# Designing a minibinder against a MerR-type domain

The target was an HTH merR-type domain-containing protein from Pediococcus ethanolidurans.

Target sequence: MKIKDAAKLIGIPTETIYYYERAGIIPKVGRDKSGYRDYQTSDLNWLFMVKRFRQTGFSVASIKRFTDMLVSPEDHREEEKQFLNNQLAEVDQKIIALQESKAMLKYKIETFDYHLGLANDKEHPTPEKMWENPNFNLD

Starting binder sequence: PDDLDDEDLSDLEEELLEMLMEIRKNGGGDDDDDDDDPDPDDDPLIDLIVFIAEIISDMSPEDAKFFVKAVKKFLKSQLQ

Predicted structure:
Amino acid sequence: MKIKDAAKLIGIPTETIYYYERAGIIPKVGRDKSGYRDYQTSDLNWLFMVKRFRQTGFSVASIKRFTDMLVSPEDHREEEKQFLNNQLAEVDQKIIALQESKAMLKYKIETFDYHLGLANDKEHPTPEKMWENPNFNLD
Amino acid sequence: PDDLDDEDLSDLEEELLEMLMEIRKNGGGDDDDDDDDPDPDDDPLIDLIVFIAEIISDMSPEDAKFFVKAVKKFLKSQLQ
Repeated sequence: MKIKDAAKLIGIPTETIYYYERAGIIPKVGRDKSGYRDYQTSDLNWLFMVKRFRQTGFSVASIKRFTDMLVSPEDHREEEKQFLNNQLAEVDQKIIALQESKAMLKYKIETFDYHLGLANDKEHPTPEKMWENPNFNLD
Repeated sequence: PDDLDDEDLSDLEEELLEMLMEIRKNGGGDDDDDDDDPDPDDDPLIDLIVFIAEIISDMSPEDAKFFVKAVKKFLKSQLQ
């Protein structure tokens, strides 16, 4: 498969694929008899993995360290696993933060009519009162 | 001490890639084919982007952001 077909299948620009190969975060792609890059299934799997890490917010530098360990003739299995565990922990922290935001929004939606009622009362809430959470118990 | 976190570095790398694509789009008036790919192993602009990305990975967040902004401004001035 040629660069334009690979770019279309994976959903990234051709210049981005060139950059990833040049930066060394994917292995060099083999070429056909005419000198064109010929993307095999393994190359597409590498590109897909890199795309997923990039979408999560991992830098090219971090992915390169992982790629270098994977292709090394030396055994780096413990370091590779440690890298993946560290990245999983970072993803878990993002999930926790999003779950907290989701819970706050859900609470605000469930209590929306109540807060509108207070906004029309004598003790008119400020915009700050829209974000109050009685479960924090801050007195 | 403040190190450039991975997500900030990732964002700066995307800024550099966007600049690369802008330069290629504006400077591509001498190339007509978009299916042509015996691409050279030698690509100085991609090499430059790789080099800049490596340099900024060791910088503070403020220095990295300033450096990328300066590189973008300089390269855009060369297109005009």

All structures and outcomes described here were predicted by a model, and none was measured experimentally.

## The binder's loop and flanking helices

The first mutant, R24K+D41N+D43E+I49N, was compared with the starting binder, the initial reference. R24 in helix 1 had formed a salt bridge with target E15, and loop residue D41 another with target R31. Nearby D43 had grazed target R22, while I49 in helix 2 had rested against target Y19. The predicted effect was strongly negative, with no reliable binding arrangement found. Neutralizing D41 or placing a polar amide against an aromatic ring may have contributed.

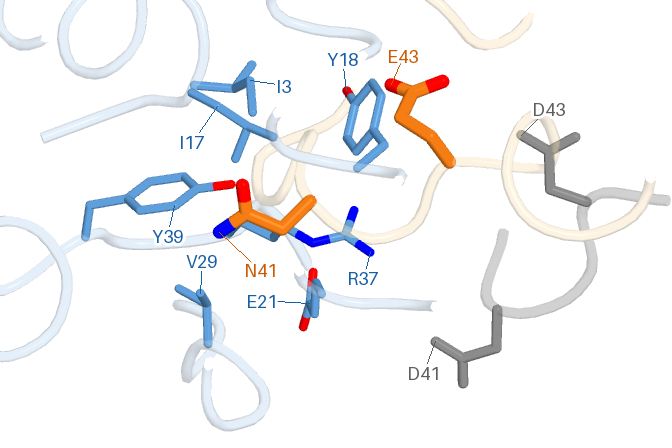
D41N and D43E overlaid on the reference pose near target Y18, E21 and R37, with old side chains gray, new ones orange and target residues blue. Here and below, any dashes link polar atoms that lie close in one sampled model; the text counts only contacts that most of the models share.

In E14D+M21V+S57A, E14 had paired with target R54, M21 had lain against target P13 and E15, and S57 had lacked a stable contact. The predicted effect was positive, and this mutant became the reference. D14 kept the salt bridge, V21 kept P13, and binder R24 now also packed against target E15. Shorter side chains may have fitted this face better, although no substitution was tested alone.

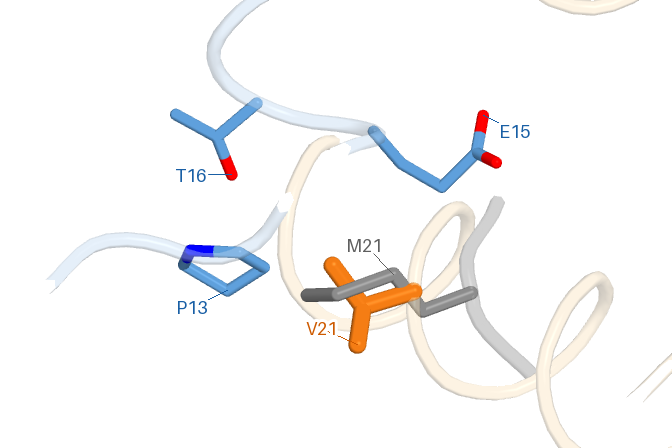
M21V beside target P13, E15 and T16.

## Helix 1 and its surroundings

D6H+L17I+R24N altered three helix 1 contacts. D6 had hydrogen-bonded to target S59 and S62, L17 had packed against target T16 and Y19, and R24 had paired with target E15. The predicted effect was sharply negative. The model could not place the binder with confidence, plausibly because polar anchors at both ends of the helix had been replaced.

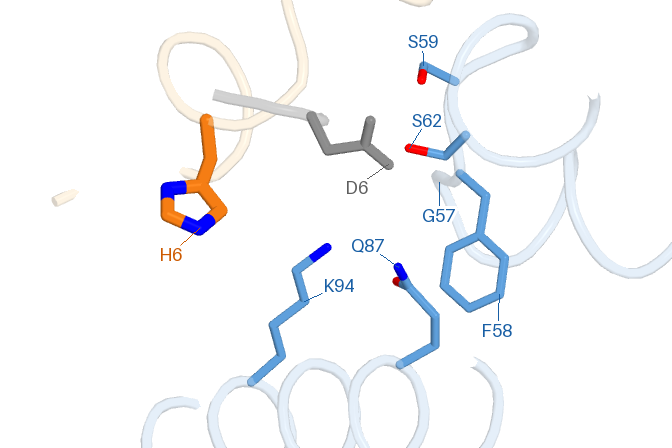
D6H overlaid on the reference pose near target S59 and S62.

Next came L20M+D33Y+P40K+V50I. L20 had touched target E15, and V50 had sat against target Y19, R22 and A23. In the loop, P40 had made a backbone hydrogen bond to target R37, while D33 had no lasting partner. The predicted effect was essentially neutral, so the reference stayed. M20 also reached target Y19 and I50 kept the valine's partners, but neither Y33 nor K40 held a contact. Positions 20 and 50 apparently tolerated similar hydrophobic residues.

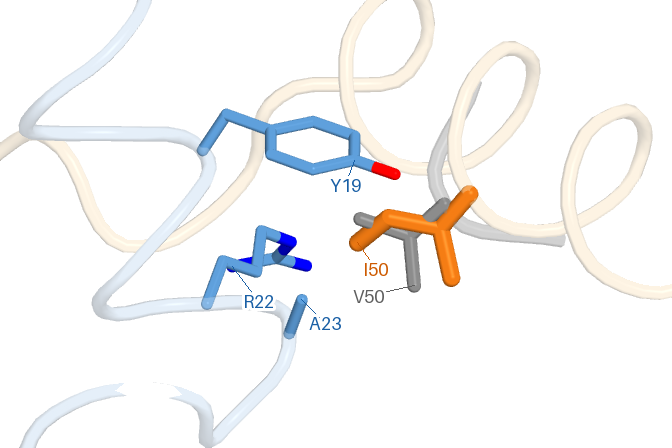
V50I against target Y19, R22 and A23.

D6F+E13D replaced the aspartate bonded to target S59 and S62, along with a glutamate that engaged target R54 and the backbone of V60. A large negative effect was predicted, and no dependable complex emerged. Phenylalanine cannot reproduce aspartate's side-chain hydrogen bonds, making D6F the likelier cause.

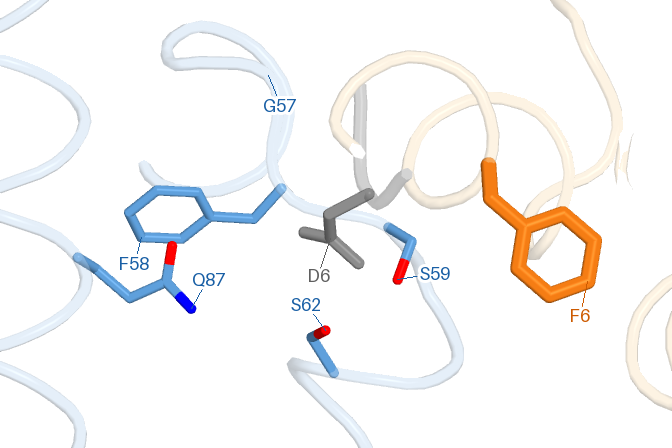
D6F overlaid on the reference pose near target F58, S59 and S62.

Before L9F+D34M+P40D, L9 had packed against target S59, D34 had brushed target Y36, and P40 had bonded to target R37. The predicted effect was strongly negative. F9 scarcely reached S59, and neither new loop residue held a contact. Binder S10 also lost its packing against S59, and R24 its salt bridge to target E15, suggesting that the bulky ring had unsettled helix 1.

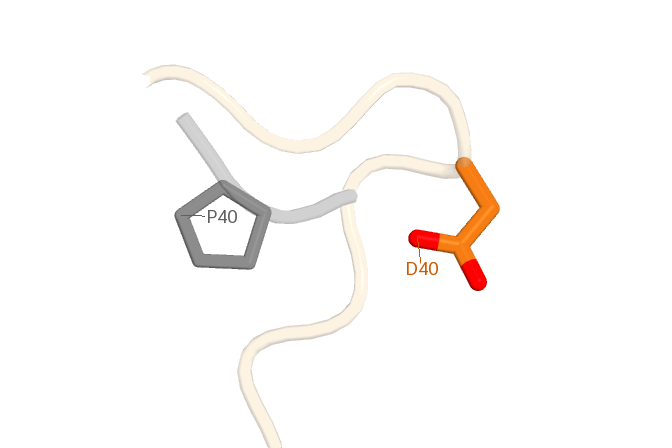
P40D, with the reference binder overlaid on the new pose and no target residue close enough to draw.

## The acidic loop and the polar contacts of helix 1

D36V+D37K+D43T removed three loop acids. D36 had made a backbone hydrogen bond to target Y36, which D37 grazed. D43 had made one to target R22, while lying near the like charge of target E15. The predicted effect was again strongly negative, leaving the binder's position uncertain. A less acidic loop may have suited the nearby target arginines poorly.

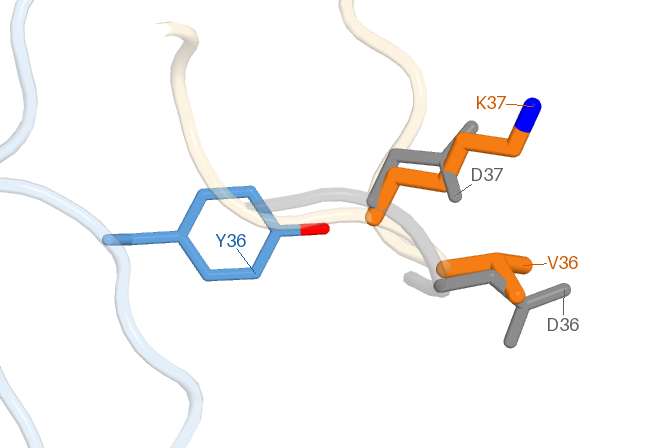
D36V and D37K beside target Y36.

In E7A+L17M+R24E+D41E, the old E7, R24 and D41 had formed salt bridges with target K94, E15 and R31, respectively, and L17 had packed on target T16 and Y19. The predicted effect was negative. Those salt bridges disappeared, and M17 traded target T16 for Y20. E24 now faced target E15 with the same charge, so attraction had probably become repulsion.

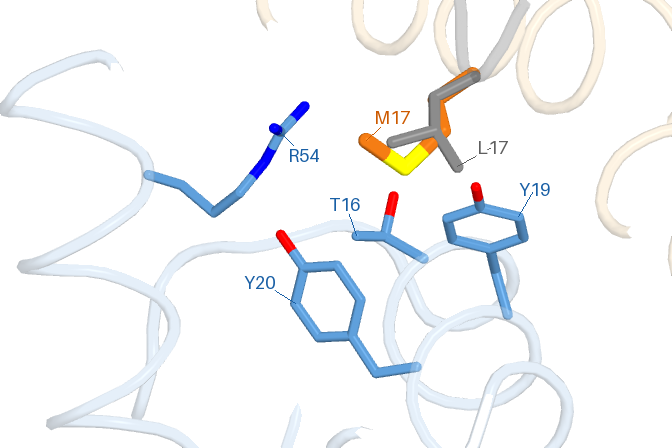
L17M among target T16, Y19, Y20 and R54.

S10L+R24Q+D34E+D41E included the serine that had hydrogen-bonded to target R54 and the backbone of F58. R24 and D41 had paired with target E15 and R31, and D34 had lightly touched target Y36. The model predicted a strongly negative effect and gave no trustworthy placement. Leucine lacks a hydroxyl and may have crowded the serine's site, while glutamine could not keep the ion pair with E15.

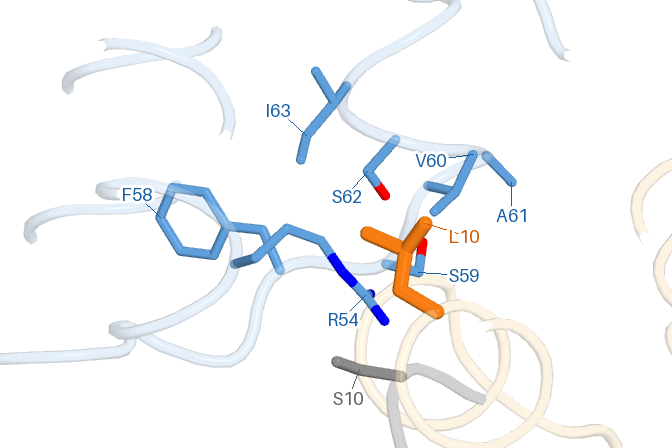
S10L overlaid on the reference pose near target R54, F58 and S59.

For E13Y+D43L, the contacts at stake were those of E13 with target R54, S59 and V60, and the backbone bond from D43 to target R22. The predicted effect was severely negative. No convincing complex formed, perhaps because a large neutral ring could not replace a carboxylate beside R54.

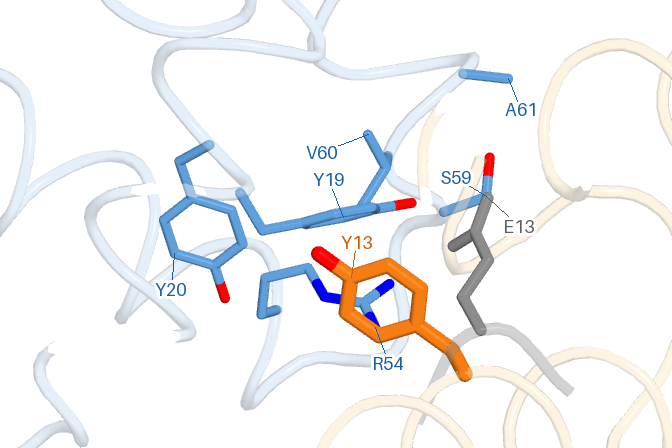
E13Y overlaid on the reference pose near target Y19, R54 and V60.

D6S+D37Q+F67L changed the partner of target S59 and S62, a loop residue skimming target Y36, and a helix 3 residue without a stable target contact. The predicted effect was negative. Q37 gained a backbone bond to Y36, but S6 only grazed target G57 and S59, and binder S10 lost its bond to target F58. Even a small polar residue seemed unable to stand in for D6.

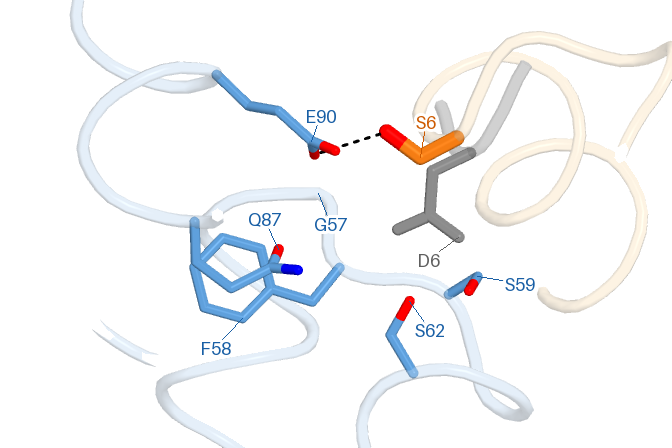
D6S near target G57, S59 and S62.

In L9Y+D43P, L9 had rested on target S59 and D43 had bonded through its backbone to target R22. The predicted effect was strongly negative. The binder shifted: P43 met target Y18, Y9 had no steady partner, and D6 lost its hydrogen bonds to target S59 and S62. As with L9F, an aromatic residue at position 9 may have displaced helix 1, though proline could also have reshaped the loop.

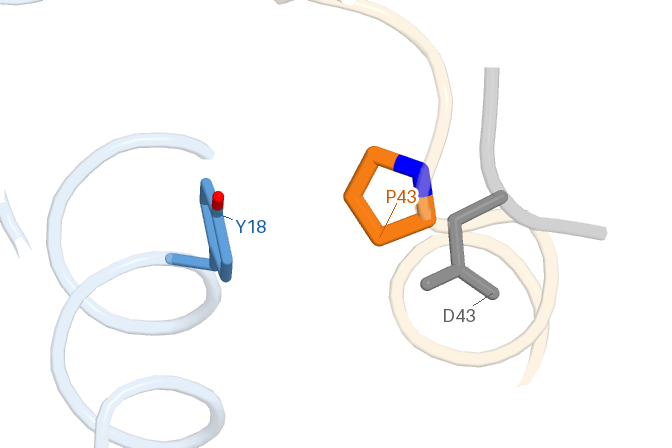
D43P beside target Y18, with the reference binder overlaid on the new pose.

## Around target Y18 and Y19

E7I+L17M+D39Y+I49M changed the partner of target K94, two residues packed on target Y19, and D39, which had hydrogen-bonded to target Y18 and R31. A strongly negative effect was predicted. Both methionines still met Y19, but I7 held no contact and Y39 merely packed against R31. Binder D6 also lost its hold on target S59. The combined loss of polar contacts was the likely cause.

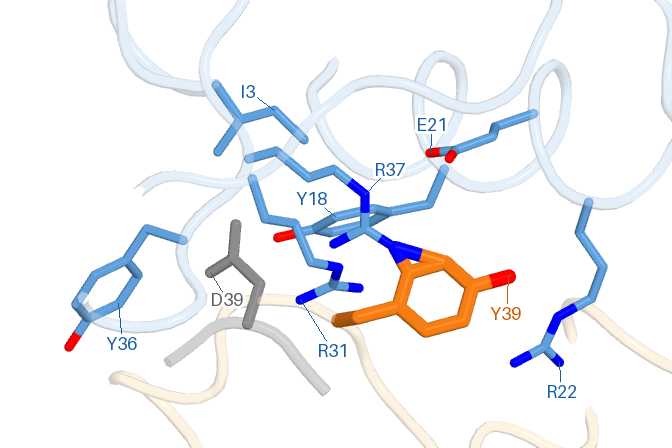
D39Y near target Y18, R31 and R37.

D31G+D34E+D39K+I49V revisited D39, bonded to target Y18 and R31, and I49, packed on target Y19. D31 had lacked a steady partner, and D34 had grazed target Y36. The predicted effect was positive, making this the new reference. K39 lay against Y18 and made backbone bonds to target R31 and R37, while binder D41 gained salt bridges to target K28 and R37. V49 retained Y19, and G31 and E34 made only glancing contacts. A better-seated loop may explain the gain, which could not be assigned to one substitution.

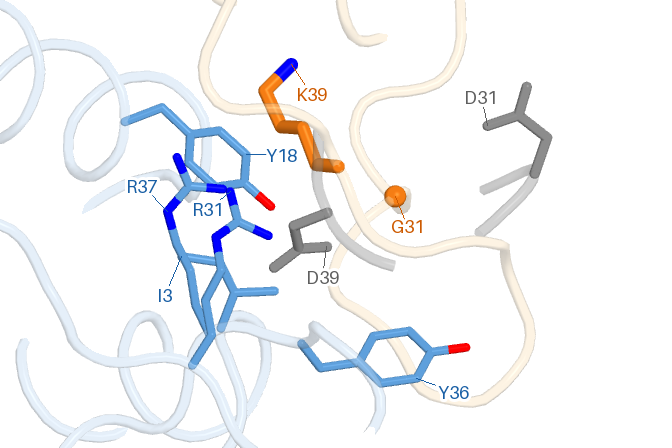
D31G and D39K near target Y18, R31, Y36 and R37.

In E13L+I46Q+A53D, E13 had engaged target R54 and V60, I46 had packed against target Y18, Y19 and R22, and A53 had just reached Y19. The predicted effect was strongly negative, and the model settled on no reliable pose. The mutant had removed a charge from a polar site and added polar groups to a packing surface, either of which could have been costly.

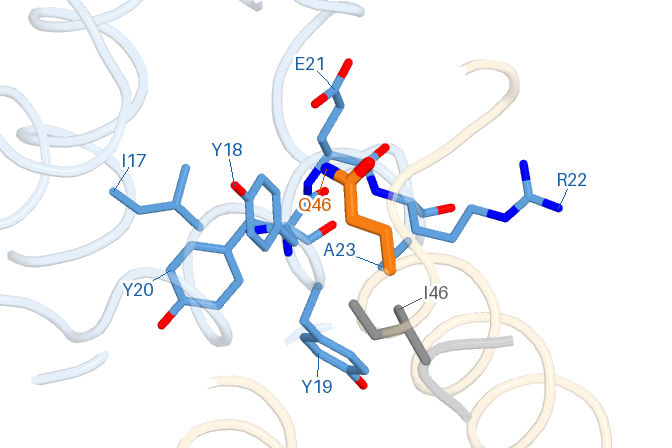
I46Q overlaid on the reference pose near target Y18, Y19 and R22.

E13D+A53T again changed the acid facing target R54 and V60 and the alanine at the edge of target Y19. This time the predicted effect was positive, and the mutant became the reference. D13 preserved the salt bridge and the bond to the V60 backbone. T53 hydrogen-bonded to Y19 and packed against both Y19 and V60, plausibly using its hydroxyl and methyl groups together. Since D13 was tolerated here, the earlier result with D6F+E13D pointed more firmly to D6F.

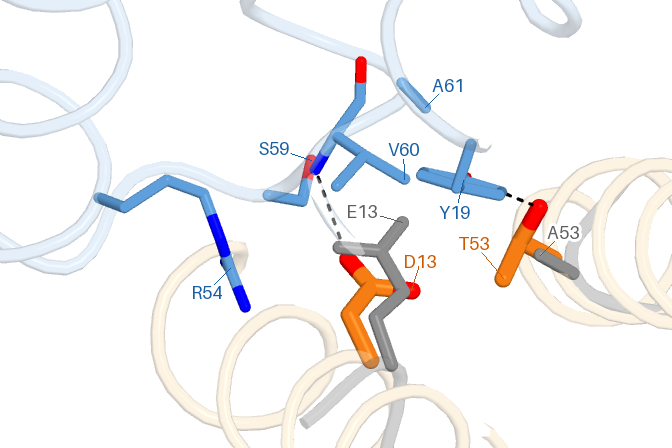
E13D and A53T near target Y19, R54 and V60.

## What the target wants from a binder

The best design carried E13D+E14D+M21V+D31G+D34E+D39K+I49V+A53T+S57A. It was predicted to be far better than the starting binder, with a confidently modelled interface.

Final binder sequence: PDDLDDEDLSDLDDELLEMLVEIRKNGGGDGDDEDDDPKPDDDPLIDLVVFITEIIADMSPEDAKFFVKAVKKFLKSQLQ

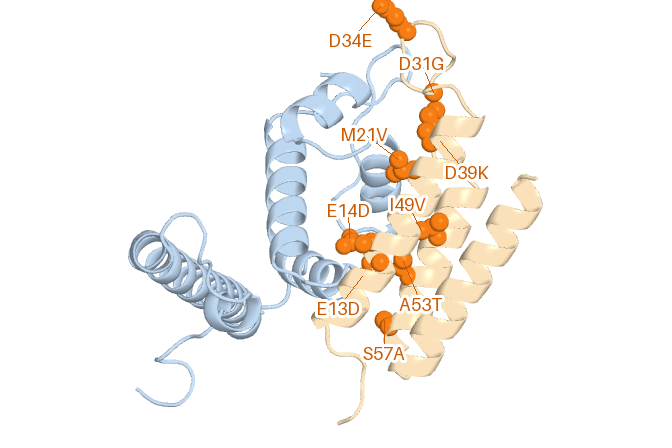
The final complex, with the target pale blue, the binder pale orange and side chains that differ from the start shown as orange spheres.

Because substitutions were always combined, preferences at single positions remained inferences. On helix 1, the predictions favored D6 against target S59 and S62, a small hydroxyl-bearing S10, and short acids at 13 and 14 around target R54. They also favored leucine at 9 and 17, valine at 21 against target P13, and arginine at 24 opposite target E15.

On helix 2, they favored branched hydrophobic residues at 46, 49 and 50 over the surface around target Y19, with threonine at 53 adding a hydrogen bond and D47 pairing with target R22. The preferred loop was mostly acidic, with D41 facing target K28, R31 and R37, and K39 lying against target Y18.

The predictions argued against replacing D6, R24, D41 or D43, since every mutant that did so fared worse, although the contacts of D43 did not fully explain its apparent importance. They likewise disfavored aromatic residues at 9, uncharged residues at 13, and polar amides at 46 or 49.